The target is a predicted metal-binding protein from Acidaminococcaceae.

Target sequence: MKKVAIIRCLDVSMRCVGASCMKSFNNRTVKFERYGDEKLELFAGLTCNGCGKTVENDEGLKKKLDRLAEEPVDVVHFSSCTNKKDKENPELKKRCPWVEKMKDYLEGKGVEVVYGTHH

Starting nanobody, numbered sequentially along the chain: QVQLVESGGGLVQAGGSLRLSCVVSGSIFNIGYMGWYRQAPGKQRELVAAINSDGYTLYVDSVKGRFTISKDNAKKTVYLQMNSLKPEDTADYFCNLVEADYELYEVWGQGTQVTVSS

In silico complex, binder last:
Amino acid sequence: MKKVAIIRCLDVSMRCVGASCMKSFNNRTVKFERYGDEKLELFAGLTCNGCGKTVENDEGLKKKLDRLAEEPVDVVHFSSCTNKKDKENPELKKRCPWVEKMKDYLEGKGVEVVYGTHH
Amino acid sequence: QVQLVESGGGLVQAGGSLRLSCVVSGSIFNIGYMGWYRQAPGKQRELVAAINSDGYTLYVDSVKGRFTISKDNAKKTVYLQMNSLKPEDTADYFCNLVEADYELYEVWGQGTQVTVSS
Repeated sequence: MKKVAIIRCLDVSMRCVGASCMKSFNNRTVKFERYGDEKLELFAGLTCNGCGKTVENDEGLKKKLDRLAEEPVDVVHFSSCTNKKDKENPELKKRCPWVEKMKDYLEGKGVEVVYGTHH
Repeated sequence: QVQLVESGGGLVQAGGSLRLSCVVSGSIFNIGYMGWYRQAPGKQRELVAAINSDGYTLYVDSVKGRFTISKDNAKKTVYLQMNSLKPEDTADYFCNLVEADYELYEVWGQGTQVTVSS
């Protein structure tokens, strides 16, 4: 059994309930197809603490990520909403720089990181 | 439609200073952050500095203590004050805005060239 957490973008979460992320997890679709029939536990759904906040400058974010590592959570999926789309060329997606910092921290603690959920 | 226009680039000797400006026009829904990126010839575009709506800033290590990002909400302008310039800072500098809705969308300016001579 794998313990999974999903991290969403705080700013997007103010308008998005995260239904597509939950549907993909529950139905094992898109980025969750990788687990096949393996038993999963959704340990946590959480957000970042906002643009500009990192484990170095925000104690709350550090505590949240440490909690995932202490459990330990096996895999963290960064929600598709953490990717930035170019407004004129939506196929062009770039990772949020704050997510890159969180990824590095989690991987340094032995937590696997996967980019994406429902796309 | 949001548009970003950079200005303030140019040629400067090492040790000198420049101030870049980025003027935002159009309607903006919920800004996540604004930032400055740079791209040297043959390299990928990289983040230099960012500022969020609450005034929190982030700098890459190579510019900490030398560059300052700031904003003037009344003028819809973001600045990058670049001091103690080095030849390694030579690049095209791009203003960036990230807007949050159901997804994150980013908008880019056209860029302004900064050349630092030794």

All structures and binding changes here are computed rather than measured, and come from a model that rates predicted interfaces.

## Step 1: Y105K

The starting nanobody is the first template. Its Y105, in CDR3, lies against the target's K85, and Y105K trades that ring for a flexible, positively charged chain.

Predicted binding is essentially unchanged, and the template stays. The variant's pose is uncertain, so the contacts cannot explain why a lysine is tolerated beside a target lysine.

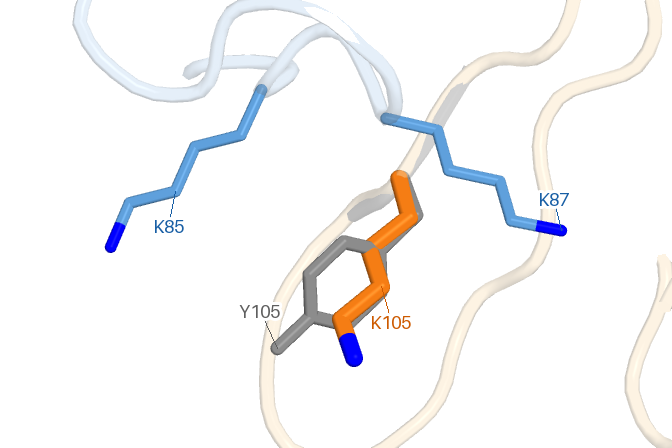
Y105K near the target's K85 and K87, with the old side chain gray, the new one orange and target residues blue. Each close-up shows one of several predicted models, with close polar atoms joined by dashes; the discussion ignores those that don't recur across predictions.

## Step 2: N52Y + L104Q

N52 in CDR2 touches the target's C51 and hydrogen-bonds to its backbone. L104 in CDR3 nestles among target residues C9, V12, T82, N83 and K84, and pairs backbone to backbone with K85.

The variant scores below the template and is dropped. It has no reliable pose. Tyrosine may disrupt the short hydrogen bond, or polar glutamine may suit leucine's niche poorly.

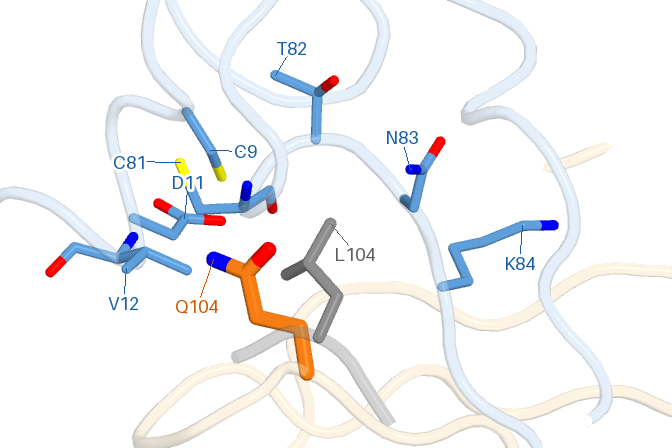
L104Q overlaid on the template's pose, among target residues including C9, V12, T82 and K84.

## Step 3: Y33H

Y33 in CDR1 covers the target's C51, P97 and W98 and hydrogen-bonds to its K84.

Y33H is predicted to diminish binding, so tyrosine stays. The model cannot place the variant with confidence, but a smaller, more polar ring is plausibly a poor match for this nonpolar patch.

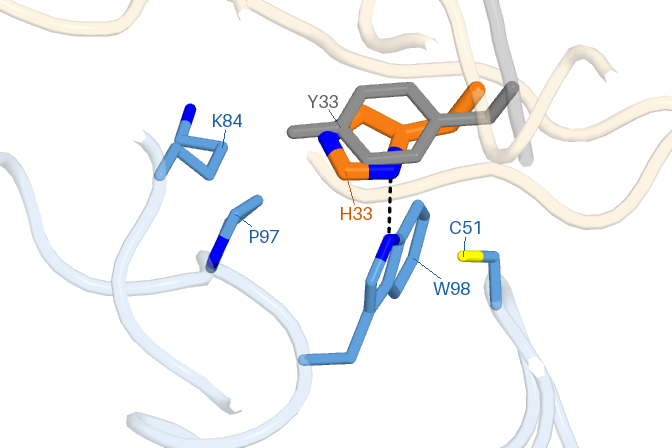
Y33H with the target's C51, K84, P97 and W98.

## Step 4: G32Y + E103Q

G32 in CDR1 only grazes the target's D11 and C51. E103 in CDR3 rests on the target's K85 and forms a salt bridge with it.

Together the edits score below the template, and neither is kept. The pose is unresolved. Neutral glutamine cannot form the salt bridge, and a large ring at 32 may be hard to accommodate, so either could be responsible.

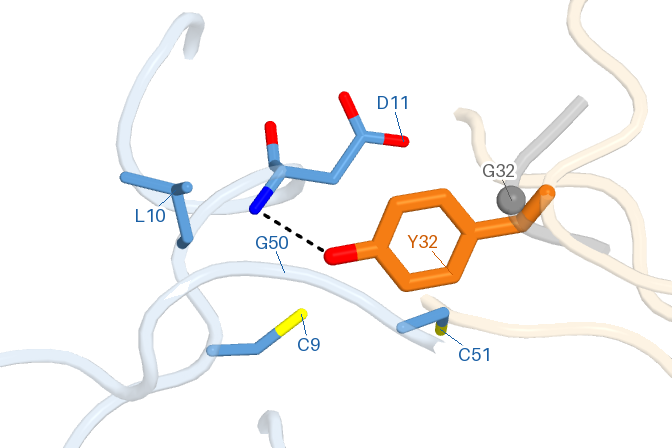
G32Y near target residues including L10, D11 and C51.

## Step 5: Y33I + Y105W

Y33I removes the ring that meets the target's C51, P97 and W98, along with the hydroxyl that reaches K84. Y105W enlarges the ring on the target's K85.

The pair is predicted to boost binding and becomes the template. I33 keeps C51 and W98, while W105 spreads over K85, K87 and P90. Elsewhere, binder Y56 gains a hydrogen bond to target N57, and binder L58 meets target G52. The nanobody's Y37, L47 and A50 lose their contacts with K84, P97 and W98, respectively. Tryptophan's broad face suits proline and the hydrocarbon stems of lysines, which may help, though its contribution is not isolated.

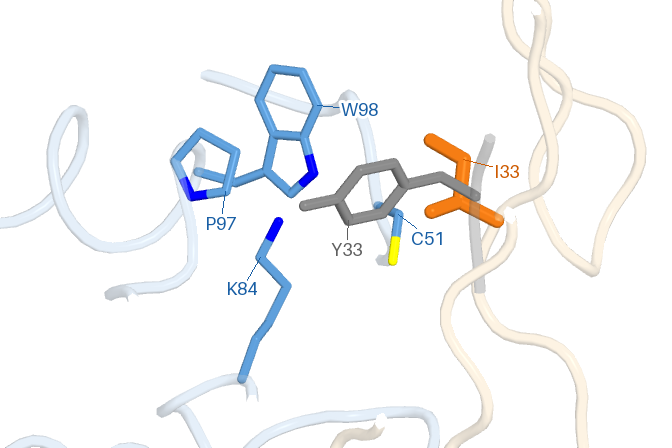
Y33I beside the target's C51, K84, P97 and W98.

## Step 6: I33L

The binder's I33 touches the target's C51 and W98. I33L keeps the size and moves the branch point outward.

The variant scores level with the template, which is retained. L33 touches only C51, suggesting that isoleucine's contact with W98 contributes little here.

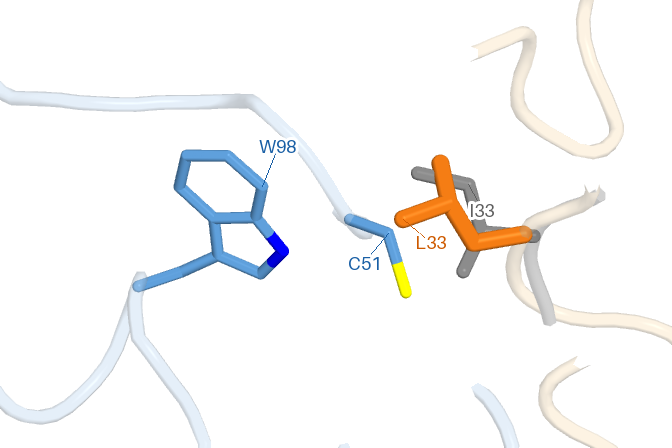
I33L with the target's C51 and W98.

## Step 7: G32L + L58W

The binder's G32 lies at the margin of the target's D11 and C51, and L58 in CDR2 contacts the target's G52 and W98. Both edits add nonpolar bulk.

Binding is predicted to diminish sharply, and the variant is discarded. No dependable pose emerges, so the contacts cannot show whether one edit or the combination causes the loss.

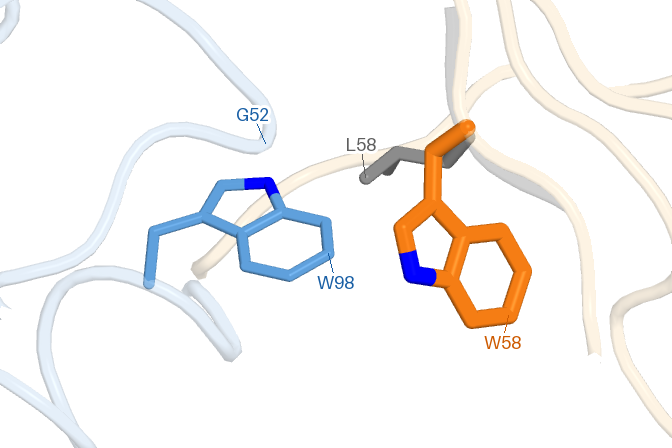
L58W overlaid on the template's pose, near the target's G52 and W98.

## Step 8: N30H + I33M

N30 in CDR1 just brushes the target's D11 and R15, while I33 sits against the target's C51 and W98.

This variant scores above the template and replaces it. H30 hydrogen-bonds to D11 and lies against both D11 and the target's M14, whereas M33 touches only C51. Histidine offers a hydrogen-bond donor for a carboxylate and a flat surface for packing. That is a plausible source of the gain, but methionine may share in it.

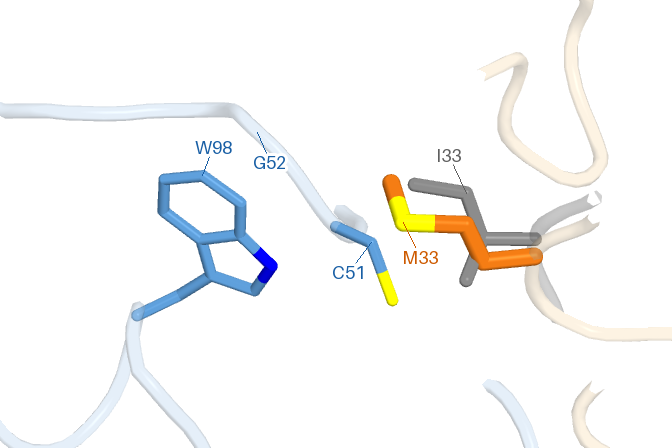
I33M near the target's C51, G52 and W98.

## Step 9: Y56H + E106A

Y56 in CDR2 lies along the target's G52 and K53 and hydrogen-bonds to N57. E106 in CDR3 forms salt bridges with the target's K84 and K94 and backbone hydrogen bonds with K85 and K87, and sits close to the like-charged D86.

The result scores far below the template and is set aside. Its pose is uncertain. Alanine removes any repulsion from D86 but also forfeits the salt bridges, and histidine may be too short to reach N57.

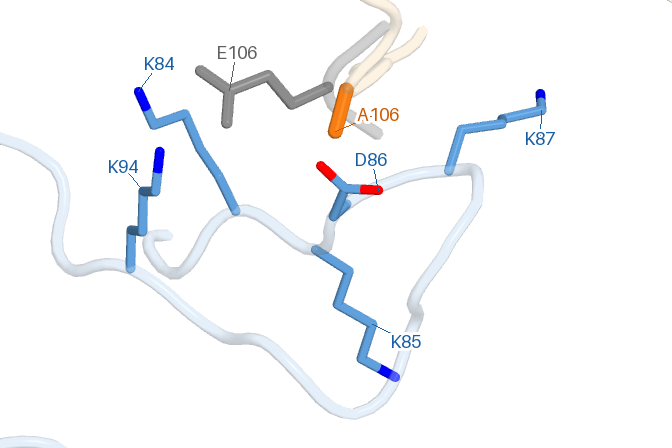
E106A overlaid on the template's pose, with the target's K84 to K87 and K94.

## Step 10: L58W

In the present template, the binder's L58 touches only the target's W98.

On its own, L58W is predicted to boost binding, and it is carried forward. W58 contacts the target's G52, W98 and K101. The binder's L47 and A50 now meet W98 and its Y37 regains the hydrogen bond to K84, although E106 loses its salt bridge to K94.

The larger ring probably covers the helix bearing W98 and K101 more fully. This also casts suspicion on G32L in step 7, with the caveat that positions 30 and 33 have since changed.

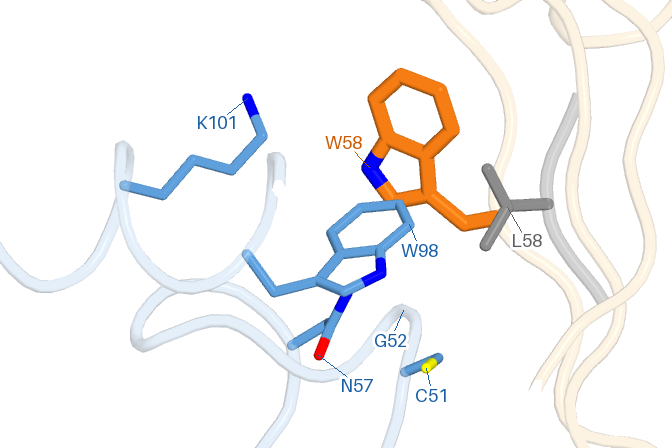
L58W among target residues including G52, W98 and K101.

## Step 11: Y56W + A100L

The binder's Y56 follows the target's loop at G52, K53 and N57, hydrogen-bonding to N57. A100 in CDR3 sits against the target's helical D11 and V12.

A steep drop in binding is predicted, and the template stands. The variant cannot be placed reliably. Tryptophan lacks tyrosine's hydroxyl, and leucine may crowd a spot where a methyl group already makes contact.

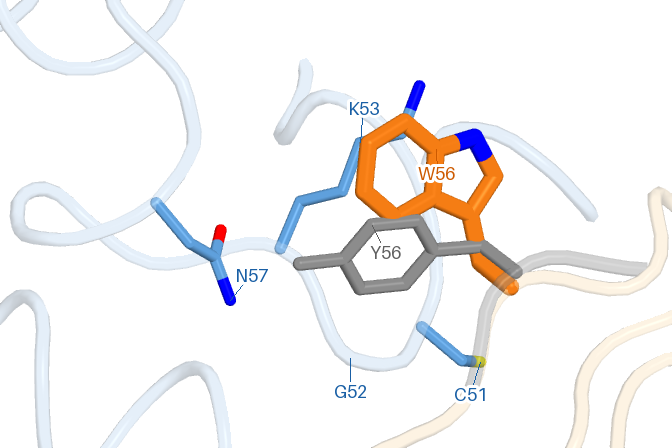
Y56W beside the target's C51, G52, K53 and N57.

## Step 12: M33F + V107T

The binder's M33 now contacts the target's C51 and W98, and V107 in CDR3 leans on the target's K87.

These edits score above the template, and both are adopted. F33 spans C51, P97 and W98, while T107 makes only glancing contact with K87. The binder's H30 loses its hydrogen bond to D11. A nonpolar ring is a natural partner for proline and tryptophan, so F33 is the likelier contributor, though the edits are not tested apart.

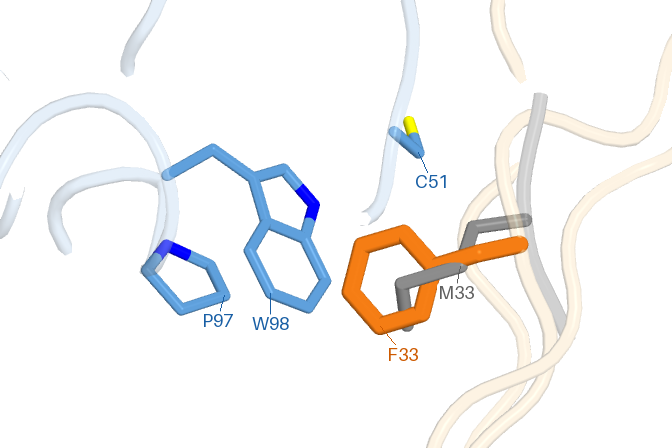
M33F with the target's C51, P97 and W98.

## Step 13: Y102S + T107M

Y102 in CDR3 rests against the target's R15 and C16. The binder's T107 skims the target's K87.

The pair is predicted to diminish binding greatly and is not kept. No clear pose is found. Serine cannot supply the flat face that tyrosine offers an arginine, which may explain the loss, but methionine's effect is unknown.

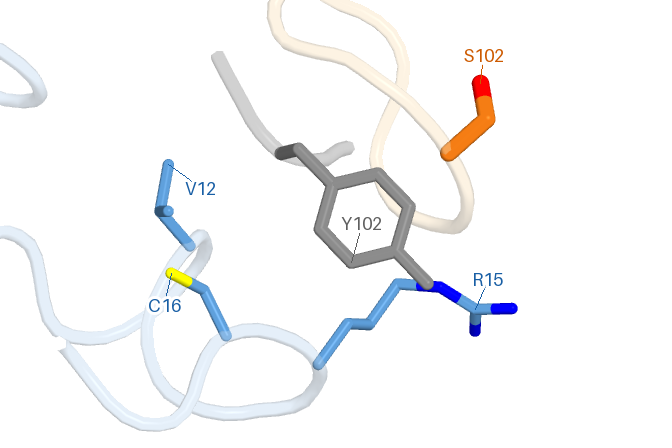
Y102S overlaid on the template's pose, near the target's V12, R15 and C16.

## Step 14: F29I + G32I

F29 in CDR1 contacts the target's R15, while the binder's G32 has only marginal contact with the target's D11 and C51.

Predicted binding holds about steady, so the template remains. I29 has no lasting contact with the target, but I32 settles against D11 and C51. A loss and a gain may be cancelling. Position 32 can evidently take a side chain in this setting, so lack of room is an incomplete explanation for steps 4 and 7.

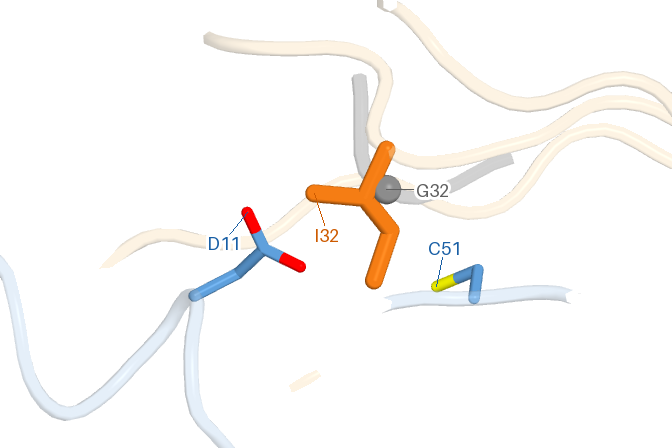
G32I beside the target's D11 and C51.

## Step 15: Y56A + E106D

Y56A strips away the binder ring that touches the target's G52 and K53 and hydrogen-bonds to N57. E106D shortens the acid that lies against the target's K84 and forms a salt bridge with it, near D86, while its backbone pairs with K85 and K87.

The variant scores well below the template and is dropped. Its pose is undetermined. Alanine cannot cover the loop, and aspartate may fall short of K84 despite keeping the charge. As in step 9, the two positions cannot be judged separately.

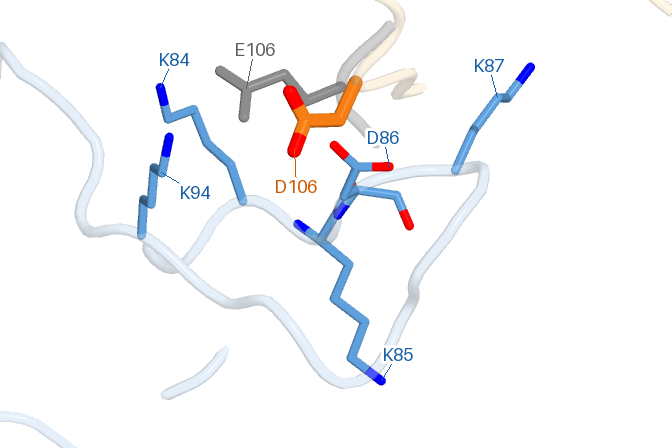
E106D overlaid on the template's pose, with the target's K84 to K87 and K94.

## Step 16: A50R

A50 in CDR2 presents its methyl group to the target's W98.

A50R is predicted to diminish binding severely, and alanine stays. The pose is uncertain, but this single edit carries the whole loss. A long, charged chain probably does not fit where binder residues 33, 47 and 58 already gather around W98.

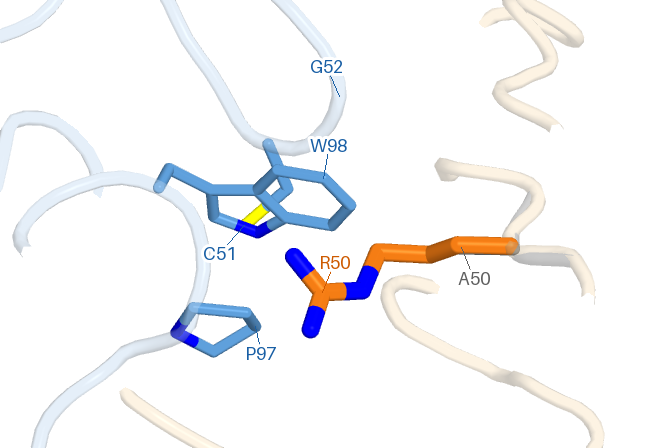
A50R overlaid on the template's pose, near the target's C51, G52, P97 and W98.

## Step 17: F33L + L104P

The binder's F33 covers the target's C51, P97 and W98. Its L104 sits among the target's C9, V12, T82, N83 and K84, with a backbone hydrogen bond to K85.

This combination falls far below the template's score and is discarded. L33 retains only C51. P104 keeps the backbone bond and touches C81 and K84, but leaves C9, V12, T82 and N83. Both nonpolar contact areas shrink, which probably accounts for the drop.

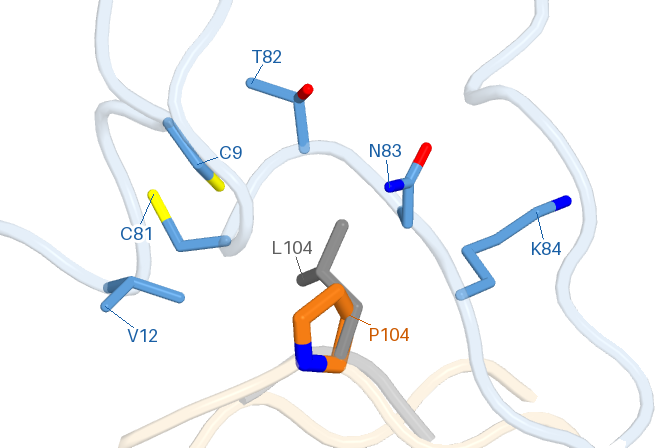
L104P among target residues including C9, V12, C81 and K84.

## Step 18: F33Y + W58L

Both edits restore starting residues. The binder's F33 lies on the target's C51, P97 and W98, and its W58 on the target's W98 and K101.

A large fall in binding is predicted, so the template is unchanged. Y33 keeps phenylalanine's partners and adds contact and a hydrogen bond with K84, while L58 keeps W98 but loses K101. Step 10 suggests that giving up W58 is part of the cost. Whatever the added hydrogen bond contributes, it does not rescue the pair.

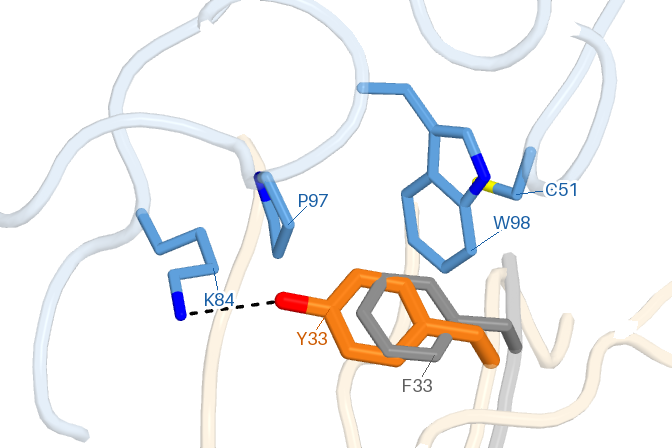
F33Y with the target's C51, K84, P97 and W98.

## The final design

The best design is the template from step 12, carrying N30H + Y33F + L58W + Y105W + V107T. It scores far above the starting nanobody, and its interface is predicted with confidence.

Final sequence: QVQLVESGGGLVQAGGSLRLSCVVSGSIFHIGFMGWYRQAPGKQRELVAAINSDGYTWYVDSVKGRFTISKDNAKKTVYLQMNSLKPEDTADYFCNLVEADYELWETWGQGTQVTVSS

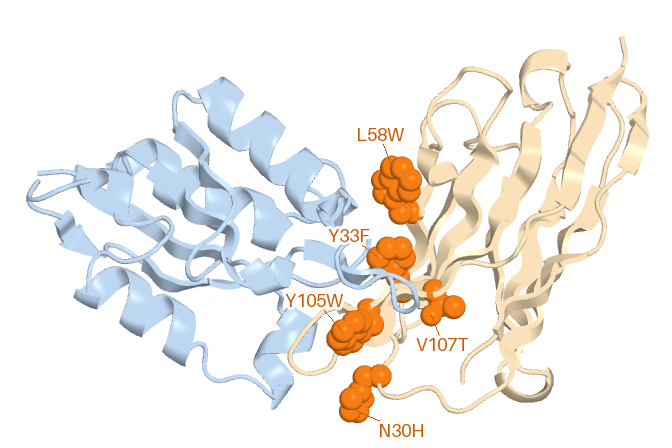
The final complex, with the target pale blue, the nanobody pale orange and side chains that differ from the start as orange spheres.

## What the predictions favor

Around the target's C51, P97 and W98, the predictions favor nonpolar coverage: F33 and W58 from the binder, supported by framework L47 and a small A50. Single edits give the firmest evidence, favoring tryptophan over leucine at 58 and arguing against arginine at 50 and histidine at 33.

Along the target's lysine-rich stretch from K84 to K87, the modelled interface relies on CDR3 backbone pairing and on salt bridges from binder E99, E103 and E106. L104 fills the niche by the target's C9 and V12, and W105 reaches its P90, although step 1 suggests that 105 is fairly tolerant.

At the edges, the favored design keeps N52 and Y56 on the target's loop from C51 to N57, a small A100 against D11, and the rings of F29, H30 and Y102 around R15. Every variant that alters binder position 52, 56, 100, 102, 103, 104 or 106 scores lower, though always alongside another edit. The predictions therefore caution against removing these acids, reshaping L104, replacing Y56 or Y102, or adding bulk at 52 and 100.